# Shaping a minibinder for an archaeal RNA methyltransferase

The target is an archaeal 23S rRNA (pseudouridine1915-N3)-methyltransferase, or possibly one domain of it. Every structure and every change in binding described here comes from computation, with no measurement behind it.

Target sequence: MGRVTVHTHGVPKDKAMGQLIGRYGARIKSRGVSLEHHPGKLDGVAYVQRLLAQSGRLILLDEAGVHEDSLAFTRRFEGWKLASDDVHLAVGPAEGWPMHEGLQTVERLSLSSMTFPHELAAVMIVEQLYRSTELLRGSEYHKA

Starting binder, 64 residues: SSEFRSVFSVVRRFIEEGYLDAEQAIRLLDLLYDDMEEDGAGDPEDVEEFERYYAKVRERYRRR

Predicted structure:
């Protein structure tokens, strides 16, 4: 029901990171998860404005956000699939999230207690979504 | 394949540089293992090197 879109600022510059993101992104596309790469030439505020223009629920990936382990994230993802609104998960620009009034109340989620390089953050969210879709498929298989 | 080798090299670099906790490191290596099984890494030397590293990382974090 609900769709999840992962947003990035630009495309991965590292070829191996791009290959990993592309491979697992393609696998989860049929599972209601898509990727949107915004133009890398956008400054941080312009990127934020594009995110805020999306309908649905916006969540920022931010090291200072709420940290959840893989099981907790999967429960959150399951809840999103049942939601009536689309969910947007945004990876921050390389320089970090700018100060912007529209972001003051936006939920922030952390994938780790550690700070990721920009491109690794994109890899980690895609891997987490892949794992969450696999876990939910396994659960439904066993119930059948 | 050269794609597998490239991705493994980057994942190993991030693990050794300390960007990933134990769970995250294992999760990424599990992904690479699954890819190797499905697509075939092709080169036996690459398979052996990956499996050796994967075992090393699992042992590193086993006594948590």
């Amino acid at each position: 029901m609900g769709r999840v879109t992962v947003h990035t600022h630009g495309v991965p510059k590292d070829k191996a990171m791009g290959q990993l993101i592309g491979r697992y992104g393609a696998r989860i596309k049929s599972r209601g998860v898509s990727l949107e790469h915004h133009p890398g030439k956008l400054d941080g505020v312009a990127y934020v404005q594009r995110l805020l223009a999306q309908s649905g629920r916006l969540i920022l990936l931010d090291e200072a956000g709420v940290h959840e382990d893989s099981l907790a994230f999967t429960r959150r993802f399951e809840g999103w699939k049942l939601a009536s609104d689309d969910v947007h998960l945004a990876v921050g620009p390389a320089e970090g999230w700018p100060m912007h009034e529209g972001l003051q109340t936006v939920e922030r989620l952390s994938l780790s207690s550690m700070t990721f390089p920009h491109e690794l953050a994109a890899v980690m969210i895609v891997e987490q979504l892949y794992r969450s879709t696999e876990l939910l498929r396994g659960s439904e298989y066993h119930k059948a | 394949s050269s794609e597998f080798r490239s991705v493994f090299s980057v994942v190993r670099r991030f693990i050794e540089e300390g960007y990933l906790d134990a769970e995250q490191a294992i999760r990424l290596l599990d992904l690479l293992y699954d890819d190797m099984e499905e697509d075939g890494a092709g080169d036996p030397e690459d398979v052996e090197e990956f499996e050796r590293y994967y075992a090393k990382v699992r042992e590193r974090y086993r006594r948590r």

The binder rests on the target through its first two helices and the loop between them. Binder V7, V10, F14, L20 and L28 cover a nonpolar patch that includes target M17, L20, L120 and M124. Further along helix 2, binder D35, E38 and D39 face target R23 and R27. Each variant is compared with the incumbent, the best design so far.

## 1. What does D35V do to helix 2?

The variant is predicted to bind more tightly and becomes the incumbent. Binder D35 forms salt bridges with target R23 and R27 and a hydrogen bond with target Y24. Valine gives these up but still packs against R23 and Y24, while binder D30 gains a salt bridge with target R131. A nonpolar group may suit the arginine's carbon stem and the tyrosine ring better than a carboxylate that must shed water.

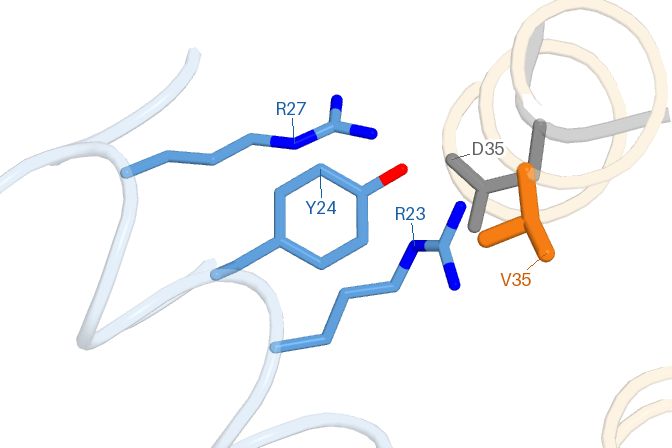
D35V beside target R23, Y24 and R27, with the old side chain in gray, the new one in orange and target residues in blue. These views use one predicted model apiece and draw its polar contacts as dashes; the text goes by what most predictions agree on, which may be fewer bonds.

## 2. Does E45A matter?

Predicted binding is essentially unchanged, so the incumbent stays. Binder position 45 lies in helix 3, where neither glutamate nor alanine keeps up any contact with the target.

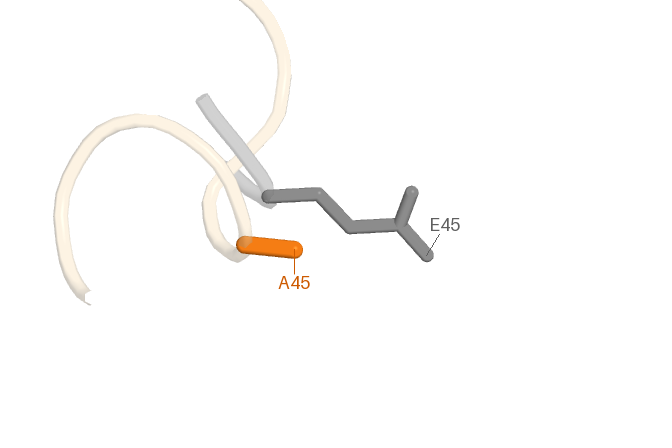
E45A, with no target residue near enough to be drawn.

## 3. How do L20A and E38K fare together?

The pair is computed to be strongly unfavorable, and the variant cannot be placed reliably on the target. In the incumbent, binder L20 packs from the loop against target F116 and L120, while binder E38 pairs with target R23 and R27. Alanine would offer less nonpolar surface, and lysine would bring like charges together. Either could be responsible.

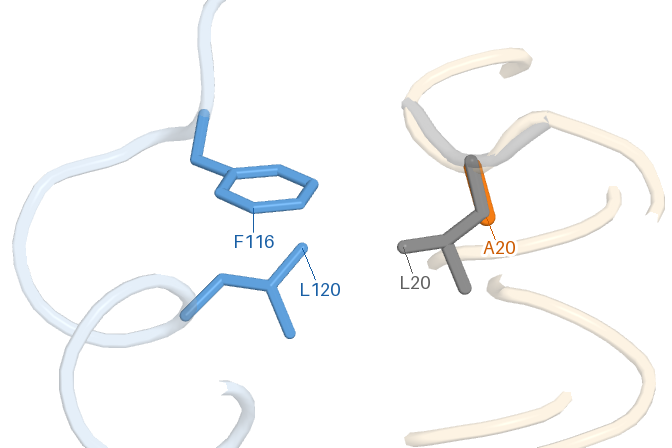
L20A near target F116 and L120, with the variant laid onto the earlier pose.

## 4. What follows from D30E and D39E?

Much weaker binding is predicted, with no trustworthy arrangement of the complex. In helix 2, binder D30 pairs with target R131 and touches Y141, and binder D39 pairs with target R23. Both replacements keep the charge and add just one methylene, so these contacts do not readily explain the loss.

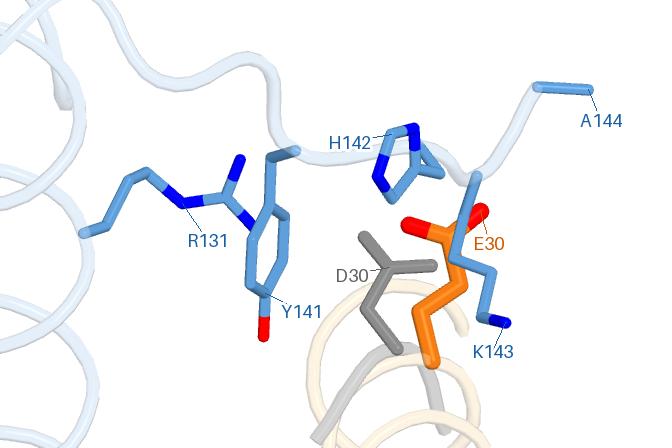
D30E with target R131, Y141, H142, K143 and A144.

## 5. What about L31Y with Y54Q?

This variant is predicted to bind far more weakly, and its position is uncertain. Binder L31 in helix 2 nestles among target L20, Y24, E127, Y130 and Y141, where a tyrosine hydroxyl might be awkward to bury. Binder Y54 in helix 3 has no lasting target contact, but replacing it could disturb the binder's own fold.

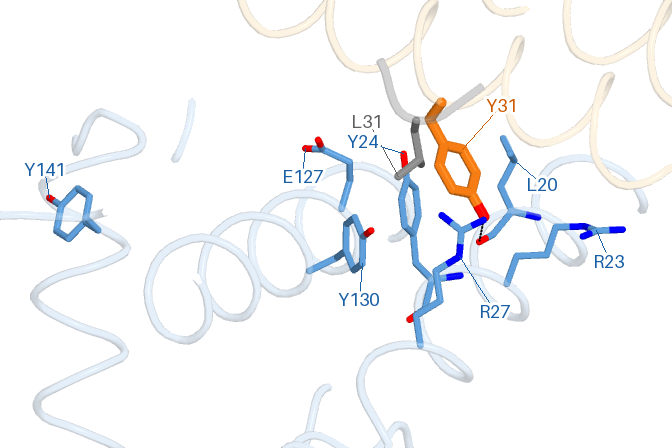
L31Y among target L20, R23, Y24, R27, E127, Y130 and Y141.

## 6. How does the loop respond to L20Y?

The replacement is computed to be highly unfavorable, leaving no dependable model of the complex. This time the loss belongs to binder position 20 alone. Leucine's fit against target F116 and L120 probably depends on a compact, nonpolar shape that a rigid ring with a polar tip cannot reproduce.

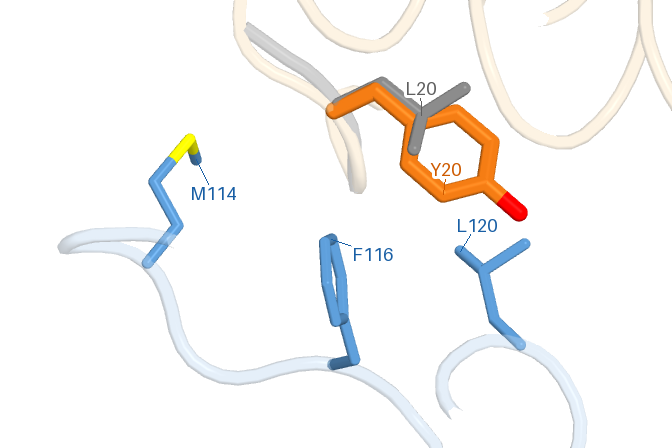
L20Y near target M114, F116 and L120, with the variant laid onto the earlier pose.

## 7. What happens with R27L?

The variant is predicted to bind much more weakly and has no convincing placement. From helix 2, binder R27 makes a salt bridge with target E127 and a hydrogen bond to the backbone of target M124. It also packs against target R131, despite their like charges. Leucine would remove that repulsion, but it can make neither polar interaction.

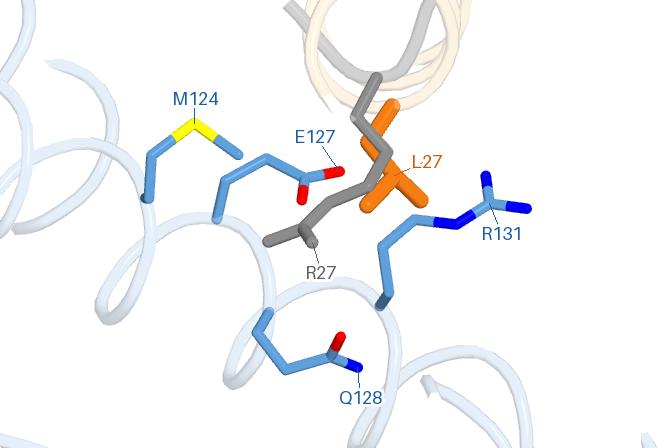
R27L beside target M124, E127, Q128 and R131.

## 8. And the charge reversal R27E?

It is computed to be unfavorable, again without a reliable pose. Glutamate at binder position 27 could attract target R131, but it would repel target E127 and could not donate a hydrogen bond to the backbone. Both replacements here suggest that arginine's polar partners outweigh its positive neighbor.

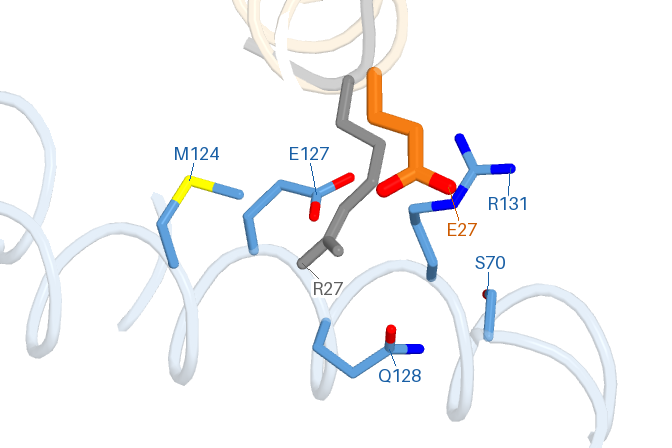
R27E with target S70, M124, E127, Q128 and R131.

## 9. Where do L31Q and Y33E lead?

The variant is predicted to bind more weakly, and how it would sit is unclear. Glutamine would put a polar amide where binder L31 packs against target L20, Y24 and Y130, plausibly at a cost. Binder Y33, also in helix 2, has no steady target contact, though its share of the loss is unknown.

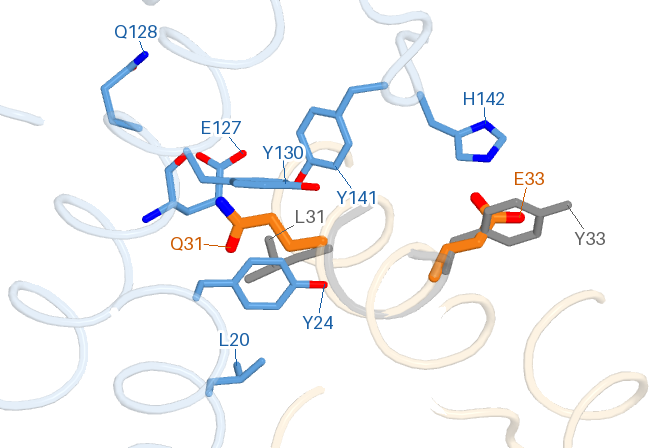
L31Q and Y33E, laid onto the earlier pose, near target L20, Y24, E127, Y130 and Y141.

## 10. What is the effect of D21G with E38M?

The combination is computed to be unfavorable, and the binder's placement is in doubt. Binder D21 only grazes target S112 and M114, but glycine could loosen the loop it sits in. Methionine cannot keep the salt bridges from binder E38 to target R23 and R27. The two effects cannot be separated.

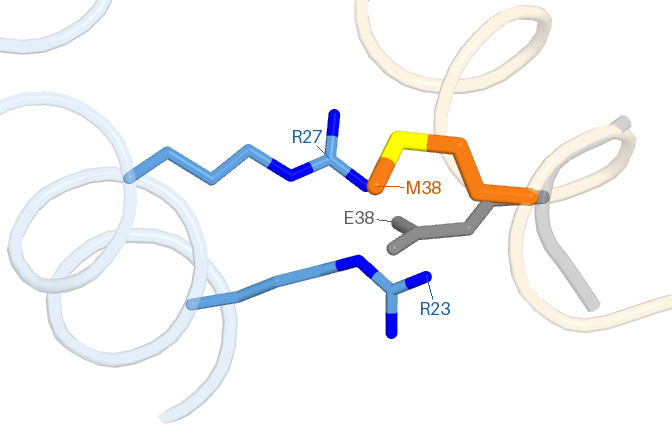
E38M near target R23 and R27, with the variant laid onto the earlier pose.

## 11. What does Y19Q change?

Tighter binding is predicted, and the replacement is carried forward. In the binder's loop, glutamine packs against target P117 just as tyrosine does, so the ring seems dispensable. Nearby, binder D21 gains a hydrogen bond to target S112 and binder F14 reaches P117, while some other packing is lost. The smaller residue may let the loop settle differently, but no single contact explains the gain.

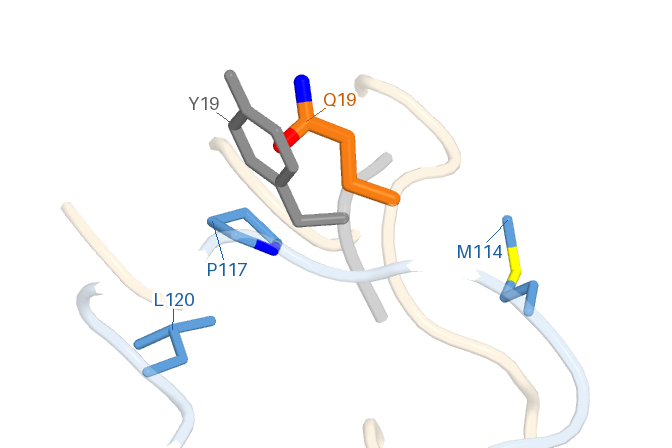
Y19Q beside target M114, P117 and L120.

## 12. How does helix 1 take F14T?

The replacement is computed to be very unfavorable, with no credible pose. Binder F14 lays its ring against target P117 and L120. Threonine is short and partly polar, and probably cannot cover that nonpolar surface.

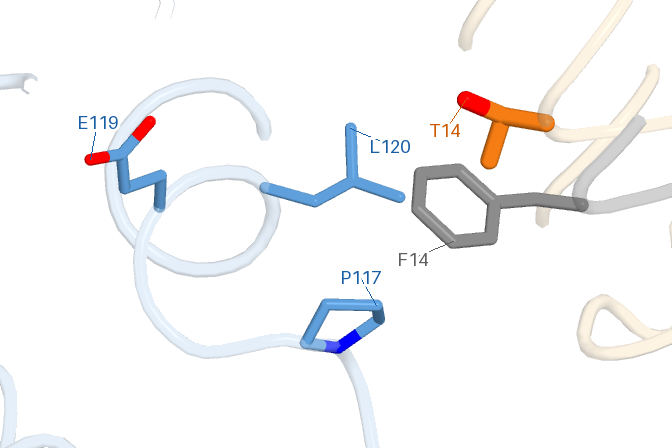
F14T with target P117, E119 and L120.

## 13. What comes of L31F with V35I?

The variant is predicted to bind more tightly and takes over as incumbent. Binder L31 packs against target Y24 and E127, whereas F31 spreads across target L20, R23, Y24, R27 and Y130. At binder position 35, isoleucine keeps valine's contact with target R23 but loses Y24. The binder shifts, and its E3 and R13 gain salt bridges with target R23 and D14. A broad ring without a hydroxyl may suit this site, but neither replacement can claim the gain alone.

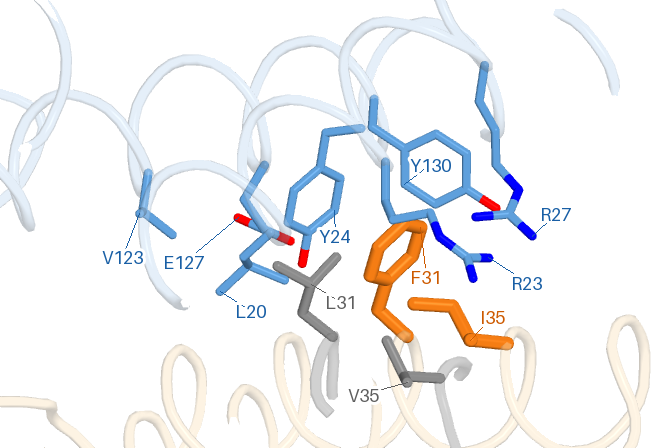
L31F and V35I among target L20, R23, Y24, R27, V123, E127 and Y130.

## 14. What do E3A and L20K do?

Together they are predicted to weaken binding greatly, and the complex cannot be modelled with confidence. Binder E3 in helix 1 touches target Q19 and pairs with target R23, a salt bridge alanine cannot make. Lysine would bring a charge to where binder L20 now meets target L120 and M124. Both costs are plausible.

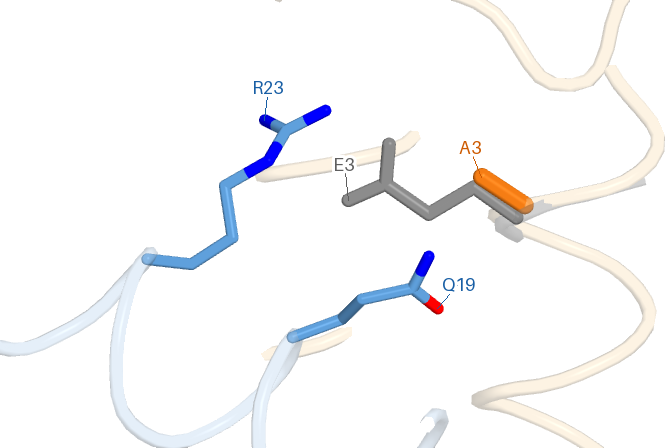
E3A near target Q19 and R23, with the variant laid onto the earlier pose.

## 15. How do F14Y and L28M compare with the incumbent?

The variant is predicted to bind far more weakly. Binder Y14 touches target M17 and L120 as phenylalanine does, but adds a hydroxyl near nonpolar groups. In helix 2, binder L28 packs against target Y24, M124 and E127, while methionine keeps only M124 and adds V123. These modest changes do not clearly account for so large a loss.

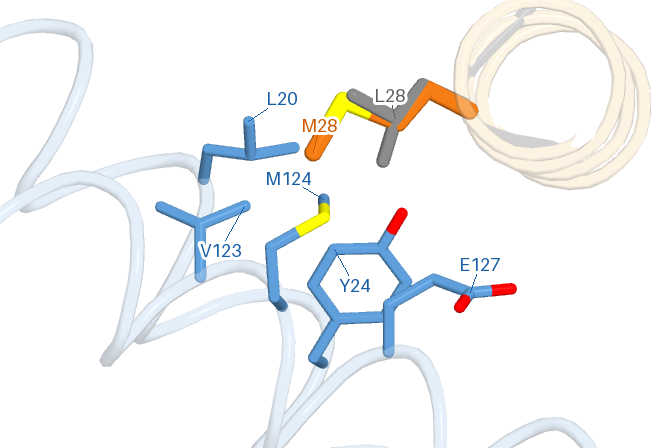
L28M among target L20, Y24, V123, M124 and E127.

## 16. What about two phenylalanines, L28F and E38F?

The pair is computed to be strongly unfavorable, and the binder shifts. Binder F28 keeps target M124 but trades Y24 and E127 for F116 and L120. Binder F38 gives up the salt bridge with target R27 and packs against target R131, L135 and Y141. The new contacts apparently do not repay the lost ones.

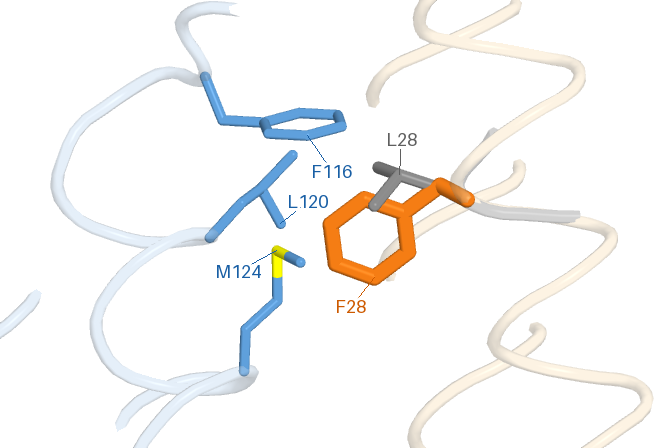
L28F with target F116, L120 and M124, with the old binder laid onto the new pose.

## 17. What does L28W do by itself?

Predicted binding becomes much weaker. Tryptophan keeps target M124 and E127 and adds L120 and V123, but loses Y24. Binder L20 also loses target L120, suggesting that the large ring crowds its neighbors. Every replacement at binder position 28 has dropped the Y24 contact, so leucine's shape may matter more than added surface.

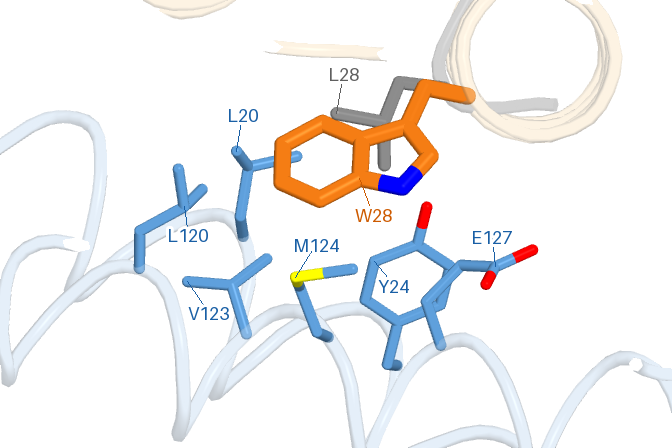
L28W among target L20, Y24, L120, V123, M124 and E127.

## 18. How does helix 2 respond to I35P and E38A?

The combination is computed to be highly unfavorable. Binder I35 packs against target R23, whereas proline merely brushes target R23 and R27 and, lacking a backbone NH, may distort the helix. Alanine removes the salt bridge from binder E38 to target R27. Binder D39 also loses its pairing with target R23, so this whole stretch seems to loosen.

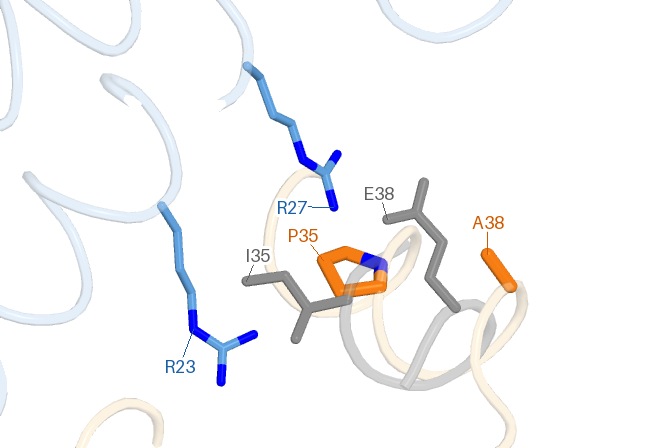
I35P and E38A beside target R23 and R27.

## 19. What follows from V7L with D34E?

The variant is predicted to bind more tightly, and both replacements are kept. In helix 1, binder V7 packs against target A16 and L20, while leucine meets target Q19 and L20. In helix 2, binder D34 hardly reaches target Y130, but the longer glutamate hydrogen-bonds to it and forms a salt bridge with target R27. Extra reach plausibly helps, though neither replacement is tested alone.

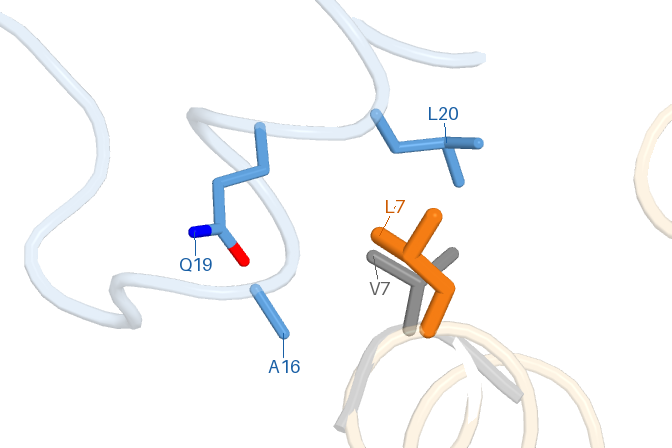
V7L beside target A16, Q19 and L20.

## What does this target want from a binder?

Variant 19 is the best design overall. It differs from the start by V7L, Y19Q, L31F, D34E and D35I, has a confidently modelled interface, and is predicted to bind far more tightly.

Final binder: SSEFRSLFSVVRRFIEEGQLDAEQAIRLLDFLYEIMEEDGAGDPEDVEEFERYYAKVRERYRRR

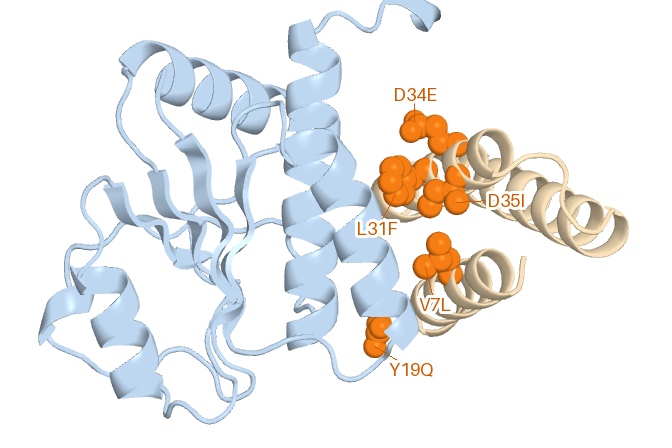
The final complex, with the target in pale blue, the binder in pale orange and the side chains that differ from the start as orange spheres.

The predictions favor a closely fitted nonpolar center. Binder F14, L20 and L28 cover target M17, L120, M124 and Y24, and variants that change any of the three are computed to be unfavorable. Binder L7, V10, F31 and I35 extend this surface, although L7, F31 and I35 each arrive alongside another replacement.

Around that center, the predictions favor arginine at binder position 27, facing target E127, and glutamine over tyrosine at binder position 19. The best design also sets binder E3, E34, E38 and D39 against target R23 and R27, yet binder position 35 does better with a branched nonpolar residue than with aspartate.

The clearest things to avoid in the binder, by these predictions, are a small polar residue at 14, bulky rings at 20 or 28, and loss of the arginine at 27. Paired replacements also caution against polar groups at 31, proline at 35 and removing the acid at 38.